Mutations in a minibinder against an Actinomycetes Clp R domain-containing protein

The target is a Clp R domain-containing protein from Actinomycetes, possibly a single domain of it: MFERFTDHARRAVVLAQDEGKLLNHDYIGTEHLLLGILREGEGVAARVLADLAVDLKEVRDRVETIIGRGAHEPSGHVPFTPRAKQVLQLSLEQSIQLGHREIGTEHLLLALIVEGQGVAAQVLNAMDVHTAAVRARVLELHTPAVDSAAARPVRGPSLIEQRIAALERRVTELEQRLAGGRDEG

The starting design is a 67-residue minibinder: MKINLTPEEKERIVVNLYLHYQFDGPENSEQYLKELKEEFKKSGNEDVWEMIKKFFKKTGTYPEYLD

Modelled complex:
Amino acid sequence: MFERFTDHARRAVVLAQDEGKLLNHDYIGTEHLLLGILREGEGVAARVLADLAVDLKEVRDRVETIIGRGAHEPSGHVPFTPRAKQVLQLSLEQSIQLGHREIGTEHLLLALIVEGQGVAAQVLNAMDVHTAAVRARVLELHTPAVDSAAARPVRGPSLIEQRIAALERRVTELEQRLAGGRDEG
Amino acid sequence: MKINLTPEEKERIVVNLYLHYQFDGPENSEQYLKELKEEFKKSGNEDVWEMIKKFFKKTGTYPEYLD
């Protein structure tokens, strides 16, 4: 899925991990994904949220009030929660429903609201940010640059990029099995 | 087979592999990353593998099997 992300969407997810570490959480939840989108600040979702008067400081304050800070900075791998993984997967479905070839920060934002049960959805609902308003603003802001990328890629995928995409599907399949399965060569 | 990658393509690959690692976790990523290491060697892109190691170190997570 990450090969379909825009650069803004990738940066937002990387920043979500940093936001979790800043709060001393040993997990990355939907709340951290929302903070990552706002901190990235340049994607379509950040523009939509700014147009709806959603402020990063206010979101961070609300998130910290609901879930608090951890006692110690985590070390090593910090996993996504199952709900956060579901949001990442739903972002693909949101891009498909809108007829977009890339997964942008706007599709991540829609996925957070459509998932509906996480801390991110709770905060957005409390701020009167709902699916209809976000979707309408996304459609208004969808630019020719995104259409140009979707209509005519400058390059085809390299063999390495094709290999990455194939191996991503295999890792996702093994994780879904949860049997500690092996990749037999 | 040699594969020429632009600097932008190299950076995208690095971030994509990091996100796959974060999504799947260290154990589920080991075989995948080892196979890609060999693909980078075969394609003349060992510099991309060094970029990956640097990015993982910067994030504070670095499984030993990357070496």
């Amino acid at each position: 899925m990450f090969e379909r992300f825009t650069d803004h969407a990738r940066r937002a997810v990387v920043l979500a991990q940093d936001e979790g570490k800043l709060l001393n959480h040993d997990y990355i939840g939907t709340e951290h994904l929302l903070l990552g989108i706002l901190r990235e600040g340049e994607g379509v979702a950040a523009r939509v949220l700014a147009d709806l008067a959603v402020d990063l400081k206010e979101v961070r304050d609300r998130v910290e009030t609901i879930i608090g800070r951890g006692a110690h900075e985590p070390s090593g791998h910090v996993p996504f929660t199952p709900r956060a993984k579901q949001v990442l997967q739903l972002s693909l479905e949101q891009s498909i429903q809108l007829g977009h070839r890339e997964i942008g920060t706007e599709h991540l934002l829609l996925a957070l609201i459509v998932e509906g049960q996480g801390v991110a959805a709770q905060v957005l609902n409390a701020m009167d940010v709902h699916t209809a308003a976000v979707r309408a603003r996304v459609l208004e802001l969808h630019t020719p640059a995104v259409d140009s990328a979707a209509a005519r890629p400058v390059r085809g995928p390299s063999l390495i990029e094709q290999r990455i995409a194939a191996l991503e599907r295999r890792v996702t399949e093994l994780e879904q099995r949860l049997a500690g399965g092996r990749d037999e060569g | 087979m040699k594969i020429n990658l632009t600097p932008e393509e190299k950076e995208r690959i690095v971030v994509n592999l990091y996100l796959h690692y974060q999504f799947d976790g260290p154990e589920n990523s080991e075989q995948y990353l080892k196979e890609l290491k060999e693909e980078f060697k075969k394609s003349g892109n060992e510099d991309v593998w060094e970029m990956i190691k640097k990015f993982f170190k910067k994030t504070g997570t670095y499984p030993e099997y990357l070496d």

The site has two parts. The binder's first helix lies across target Phe2, Arg10, Val13, Val14 and Gln17 and reaches Phe80, Lys85 and Leu88. Its first and second helices also meet a target helix running from Leu159 to Glu175. All structures here are computed, and every outcome is a prediction from scoring a modeled interface, with nothing measured.

The first candidate combines L17V, Y18N, D24V and Q31Y. Binder Leu17 rests on target Ile164, Tyr18 touches target Val14 and hydrogen-bonds to Gln17, Asp24 sits near the like-charged target Glu175, and Gln31 has no steady partner. The score is about unchanged, and the starting design stays. Val24 meets target Val171 and Glu175, while the other new side chains only graze the target. Relief of charge repulsion may offset the lost contacts.

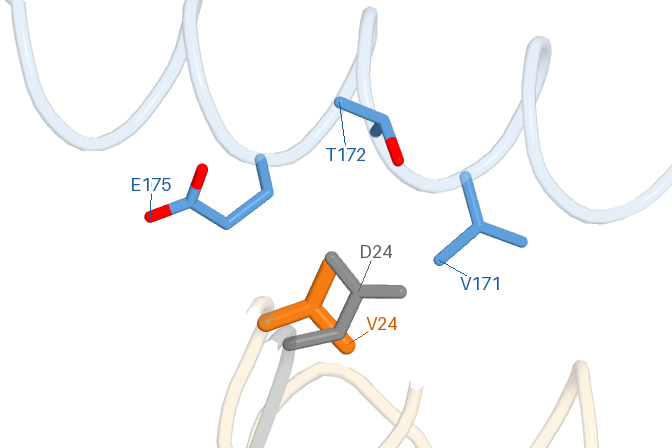
D24V beside target Val171, Thr172 and Glu175, with the old side chain gray, the new one orange and target residues blue. In every panel, a dashed line is a polar contact in that particular model; the text counts only contacts that most of the models share.

N16H replaces a first-helix asparagine that lies against target Arg10 and hydrogen-bonds to it. The mutation is computed to be neutral and is not kept. Histidine instead touches target Phe2, Glu3 and Ile164, apparently an even trade of a hydrogen bond for packing.

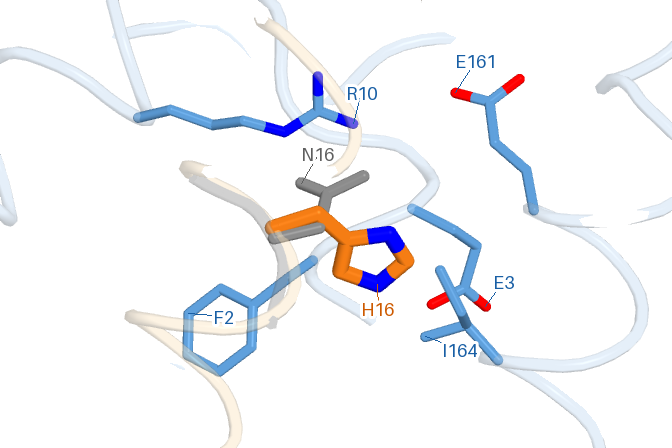
N16H with target Phe2, Glu3, Arg10 and Ile164.

Y18I changes only the tyrosine that contacts target Val14 and Gln17. This candidate is far inferior by the score. Isoleucine holds no steady contact, and the binder shifts. Since asparagine gave up the same contacts without a net penalty, either its companion mutations compensated or the β-branched isoleucine suits this helical position especially poorly.

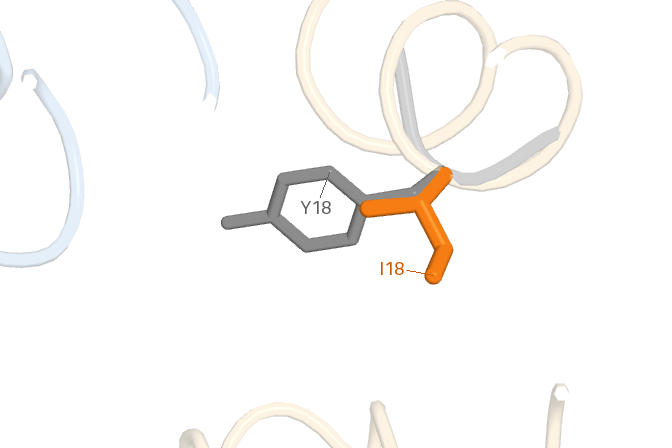
Y18I, with the old binder laid onto the new pose and no target residue near enough to draw.

In the second helix, E35Q removes the charge from a glutamate that leans on target Leu167. The score barely moves, and the mutation is set aside. Gln35 loses the contact, which suggests that it contributes little.

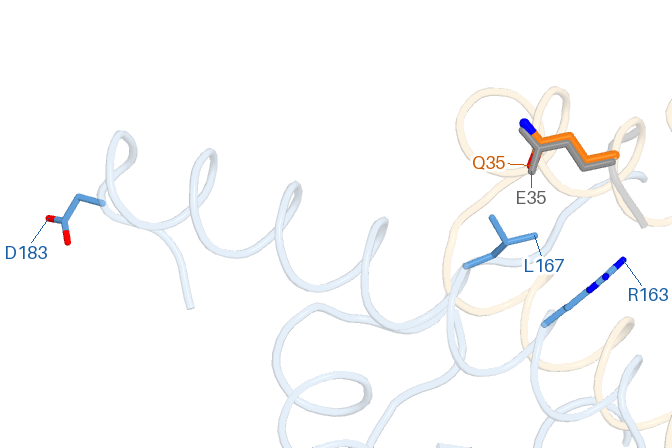
E35Q near target Arg163, Leu167 and Asp183.

Y18E, D24I, L36R and T61K come together. Binder Tyr18 engages target Val14 and Gln17, Asp24 lies near target Glu175, Leu36 covers target Ile164 and Leu167, and loop residue Thr61 brushes target Gly76 and His77. The set is computed to be strongly unfavorable. The binder can no longer be placed reliably, so its new contacts are unknown. Putting charges against nonpolar surface at positions 18 and 36 is a plausible cause, though neither mutation is isolated.

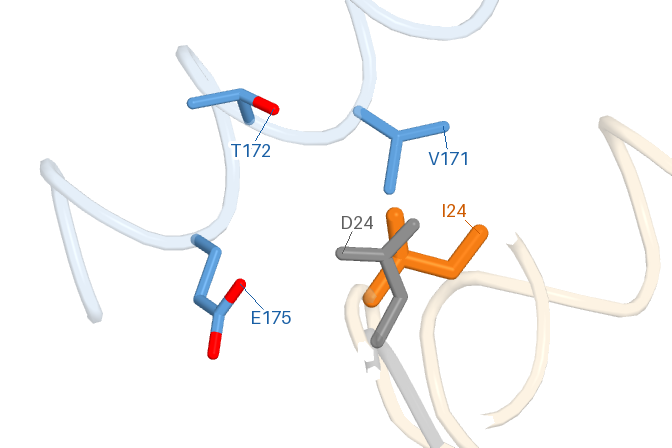
D24I with target Val171, Thr172 and Glu175, the variant laid onto the earlier design's pose.

L19Y enlarges a first-helix leucine nestled among target Phe2, Arg10, Val13 and Val14. By the score, the result is far inferior to the starting design. No dependable binding pose emerges, probably because a hollow that fits leucine cannot take a bulky ring with a polar tip.

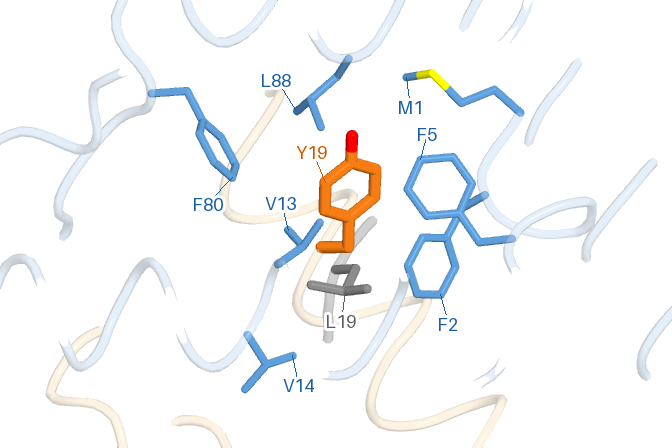
L19Y among target Phe2, Val13, Val14, Phe80 and Leu88.

Q31E adds a charge at a second-helix position with no steady target partner. The computed effect is negligible, and glutamine stays. Although the pose shifts, glutamate also finds no partner, consistent with a peripheral position.

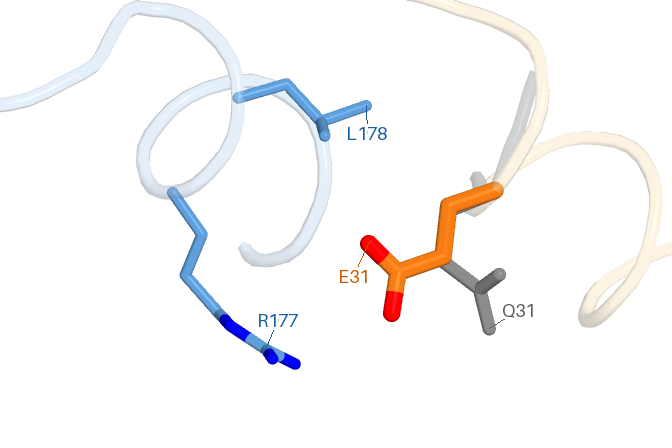
Q31E near target Arg177 and Leu178, with the old binder laid onto the new pose.

S43I alters a second-helix serine that only skims target Ile160. The candidate scores level with the starting design and is dropped. Ile43 makes no lasting contact, so its added nonpolar surface seems to go unused, although binder Ile13 now reaches target Ile160.

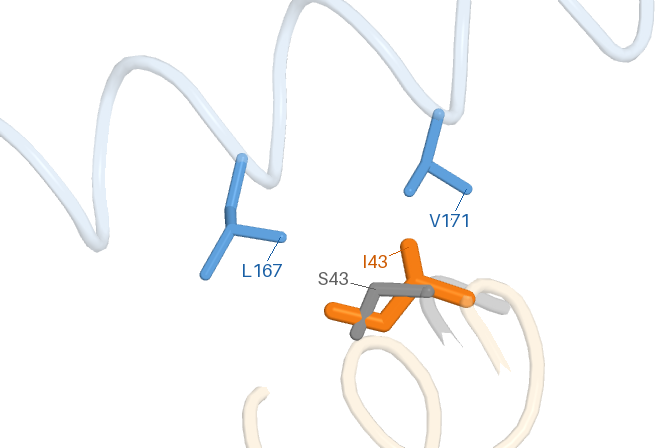
S43I with target Leu167 and Val171, the old binder laid onto the new pose.

I13R puts arginine in place of a first-helix isoleucine that rests against target Glu161. It is neither superior nor inferior by the score and is not retained. Arg13 forms no steady pair with the glutamate. The binder moves, and its Arg12 gains a salt bridge to target Asp7, which may balance the lost packing.

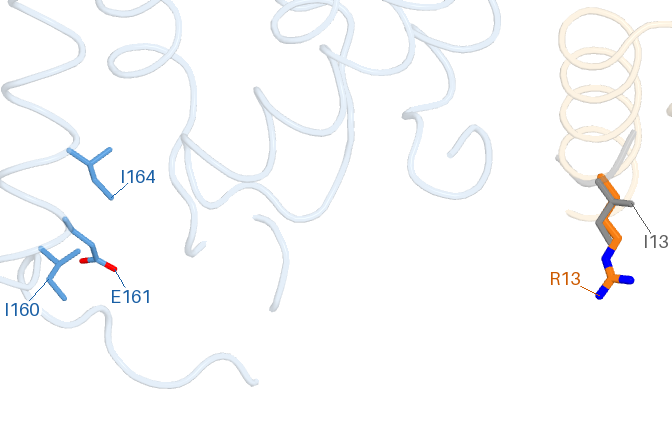
I13R beside target Ile160, Glu161 and Ile164.

H20K replaces a first-helix histidine lying against target Phe2 and Glu168. The mutation is computed to be favorable, and this candidate becomes the best design so far. Lys20 keeps only the Glu168 contact. Its full positive charge probably complements that acidic residue better than a mostly neutral histidine does.

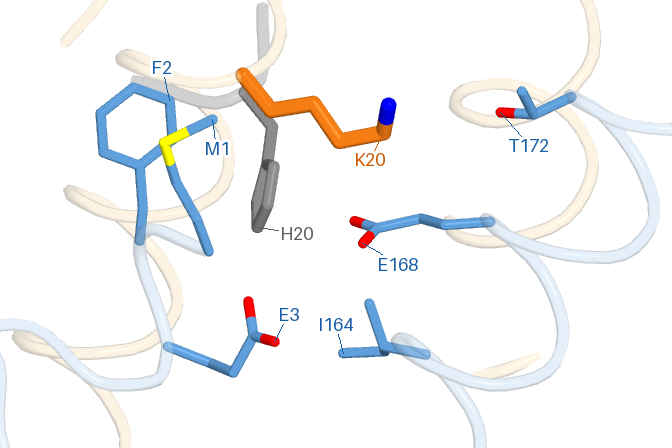
H20K with target Phe2, Glu3, Ile164 and Glu168.

With H20K in place, N16T changes an asparagine that now touches target Phe2 and Arg10 and hydrogen-bonds to the latter. The candidate is superior by the score, so both mutations are carried forward. Threonine retains the hydrogen bond and the Phe2 contact and also meets target Glu3. Histidine reached Phe2 and Glu3 without that bond, so the advantage may lie in a compact side chain that offers both packing and a hydroxyl.

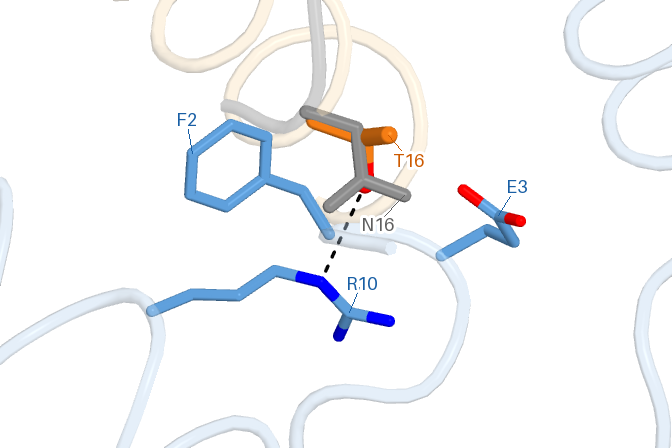
N16T with target Phe2, Glu3 and Arg10.

F40L trims a second-helix phenylalanine that sits on target Ile160. The score is essentially that of the best design so far, which stays. Leucine still reaches Ile160, suggesting that this contact does not need an aromatic ring.

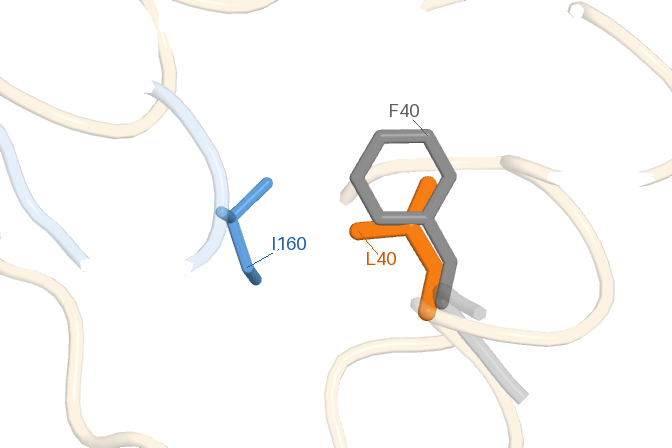
F40L against target Ile160.

E27Y exchanges a second-helix glutamate that has no steady contact with the target. It is computed to be highly unfavorable. Tyr27 has no partner either, so local contacts do not explain the result. Elsewhere some contacts form, while binder Ile13 leaves target Ile160 and Ile164 and binder Leu19 leaves target Val14, hinting at an indirect effect.

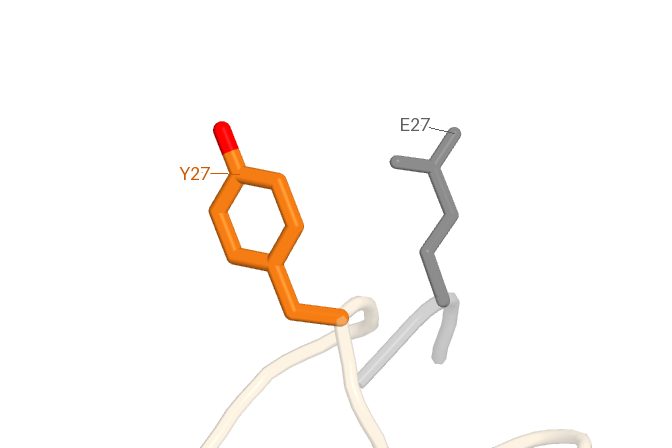
E27Y, with the old binder laid onto the new pose and no target residue within drawing range.

The next candidate carries Q22M, F23Y, L36V and K54E. Binder Gln22 touches target Gln17 and has a backbone hydrogen bond with His77. Binder Phe23 sits among target Met1, Phe2, Lys85, Leu88 and Gln89, Leu36 covers target Ile164 and Leu167, and third-helix Lys54 has no steady partner. The combination is superior by the score and becomes the best design so far. Tyr23 keeps a backbone hydrogen bond with target Lys85, reaches Phe80 and gains a hydrogen bond to Gln89. Met22 lies against target Gln17 and Phe80, Val36 retains target Ile164, and Glu54 remains free. The tyrosine hydroxyl is a plausible contributor, but no mutation can be credited alone.

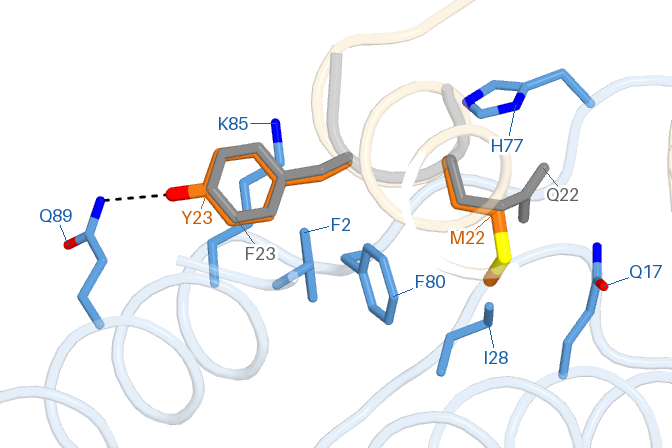
F23Y and Q22M with target Phe2, Gln17, His77, Phe80, Lys85 and Gln89.

M22Q restores glutamine where methionine contacts target Gln17 and Phe80. The reversal is computed to be neutral, and Met22 is kept. Glutamine hydrogen-bonds to target Gln17 and recovers the backbone bond with His77. Polar bonding and nonpolar packing appear interchangeable here, so the preceding gain probably does not depend on Q22M.

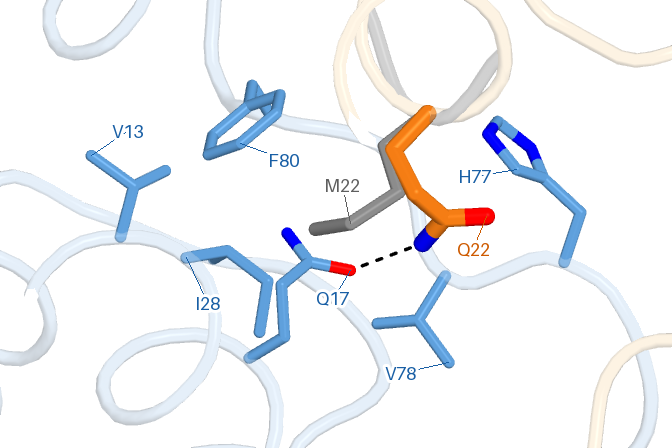
M22Q with target Gln17, His77 and Phe80.

L19Q, M22S, V36L and T59S are applied together. Binder Leu19 contacts target Phe2, Arg10 and Val13, Met22 meets target Gln17 and Phe80, Val36 touches target Ile164, and Thr59 has a backbone hydrogen bond with target Lys21. By the score this candidate is inferior, and it is discarded. Gln19 keeps the same neighbors and bonds to the backbone of target Arg10. Ser22 bonds to target Gln17 and touches Phe80, Leu36 moves to target Leu167, and Ser59 preserves the Lys21 bond. Burying a polar amide at position 19 may cost more than its bond returns, and binder Lys20 also loses a salt bridge to target Glu3, but the causes cannot be separated.

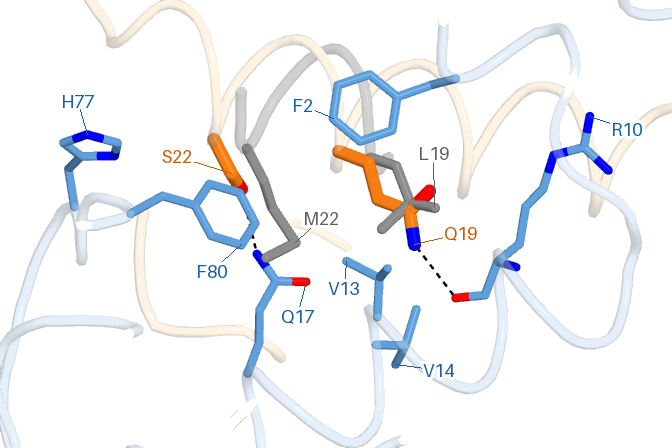
L19Q and M22S with target Phe2, Arg10, Val13, Gln17 and Phe80.

E11K reverses the charge of a first-helix glutamate in glancing contact with target Arg11. The score shows no real change, and the mutation is not adopted. Lysine has no steady partner, suggesting that the original charge pairing matters little.

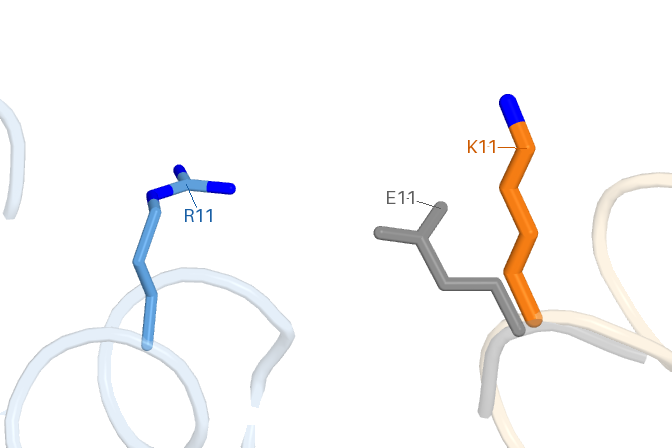
E11K near target Arg11.

The best design overall carries N16T, H20K, Q22M, F23Y, L36V and K54E. It is far superior to the start by the score, and its interface is predicted with confidence. Its sequence is: MKINLTPEEKERIVVTLYLKYMYDGPENSEQYLKEVKEEFKKSGNEDVWEMIKEFFKKTGTYPEYLD

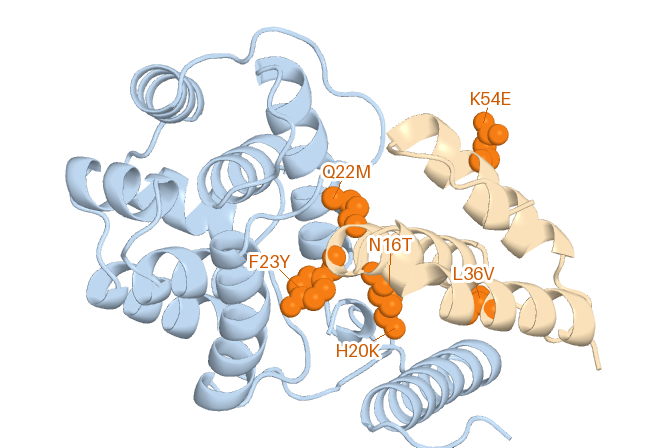
The whole final complex, with the target pale blue, the binder pale orange and side chains that differ from the start as orange spheres.

Against this target, the predictions favor a first helix with a closely fitted nonpolar center and polar partners around it. Binder position 19 suits leucine against target Phe2, Arg10 and Val13. Position 23 holds an aromatic ring among target Met1, Phe2, Phe80, Lys85 and Leu88, where tyrosine can also bond to Gln89, and binder Tyr18 engages target Gln17. The clearest individual gains come from a compact threonine at 16, beside target Phe2 and Glu3, and a positive lysine at 20, which bridges target Glu3 and Glu168 in the final model. Binder Glu9 and Arg12 add salt bridges to target Arg155 and Glu161, respectively, though neither is varied.

Along target Ile160 and Ile164, the favored designs keep nonpolar side chains at binder positions 17, 36 and 40, with leucine or phenylalanine serving equally at 40. Position 22 accepts methionine or glutamine, and the mutations tried at 11, 13, 31, 35 and 43 make little difference. The predictions disfavor tyrosine at 19, isoleucine at 18 and tyrosine at 27, even though that last position has no steady target contact. On the weaker evidence of combined mutations, they also argue against a polar residue at 19 and charges at 18 and 36.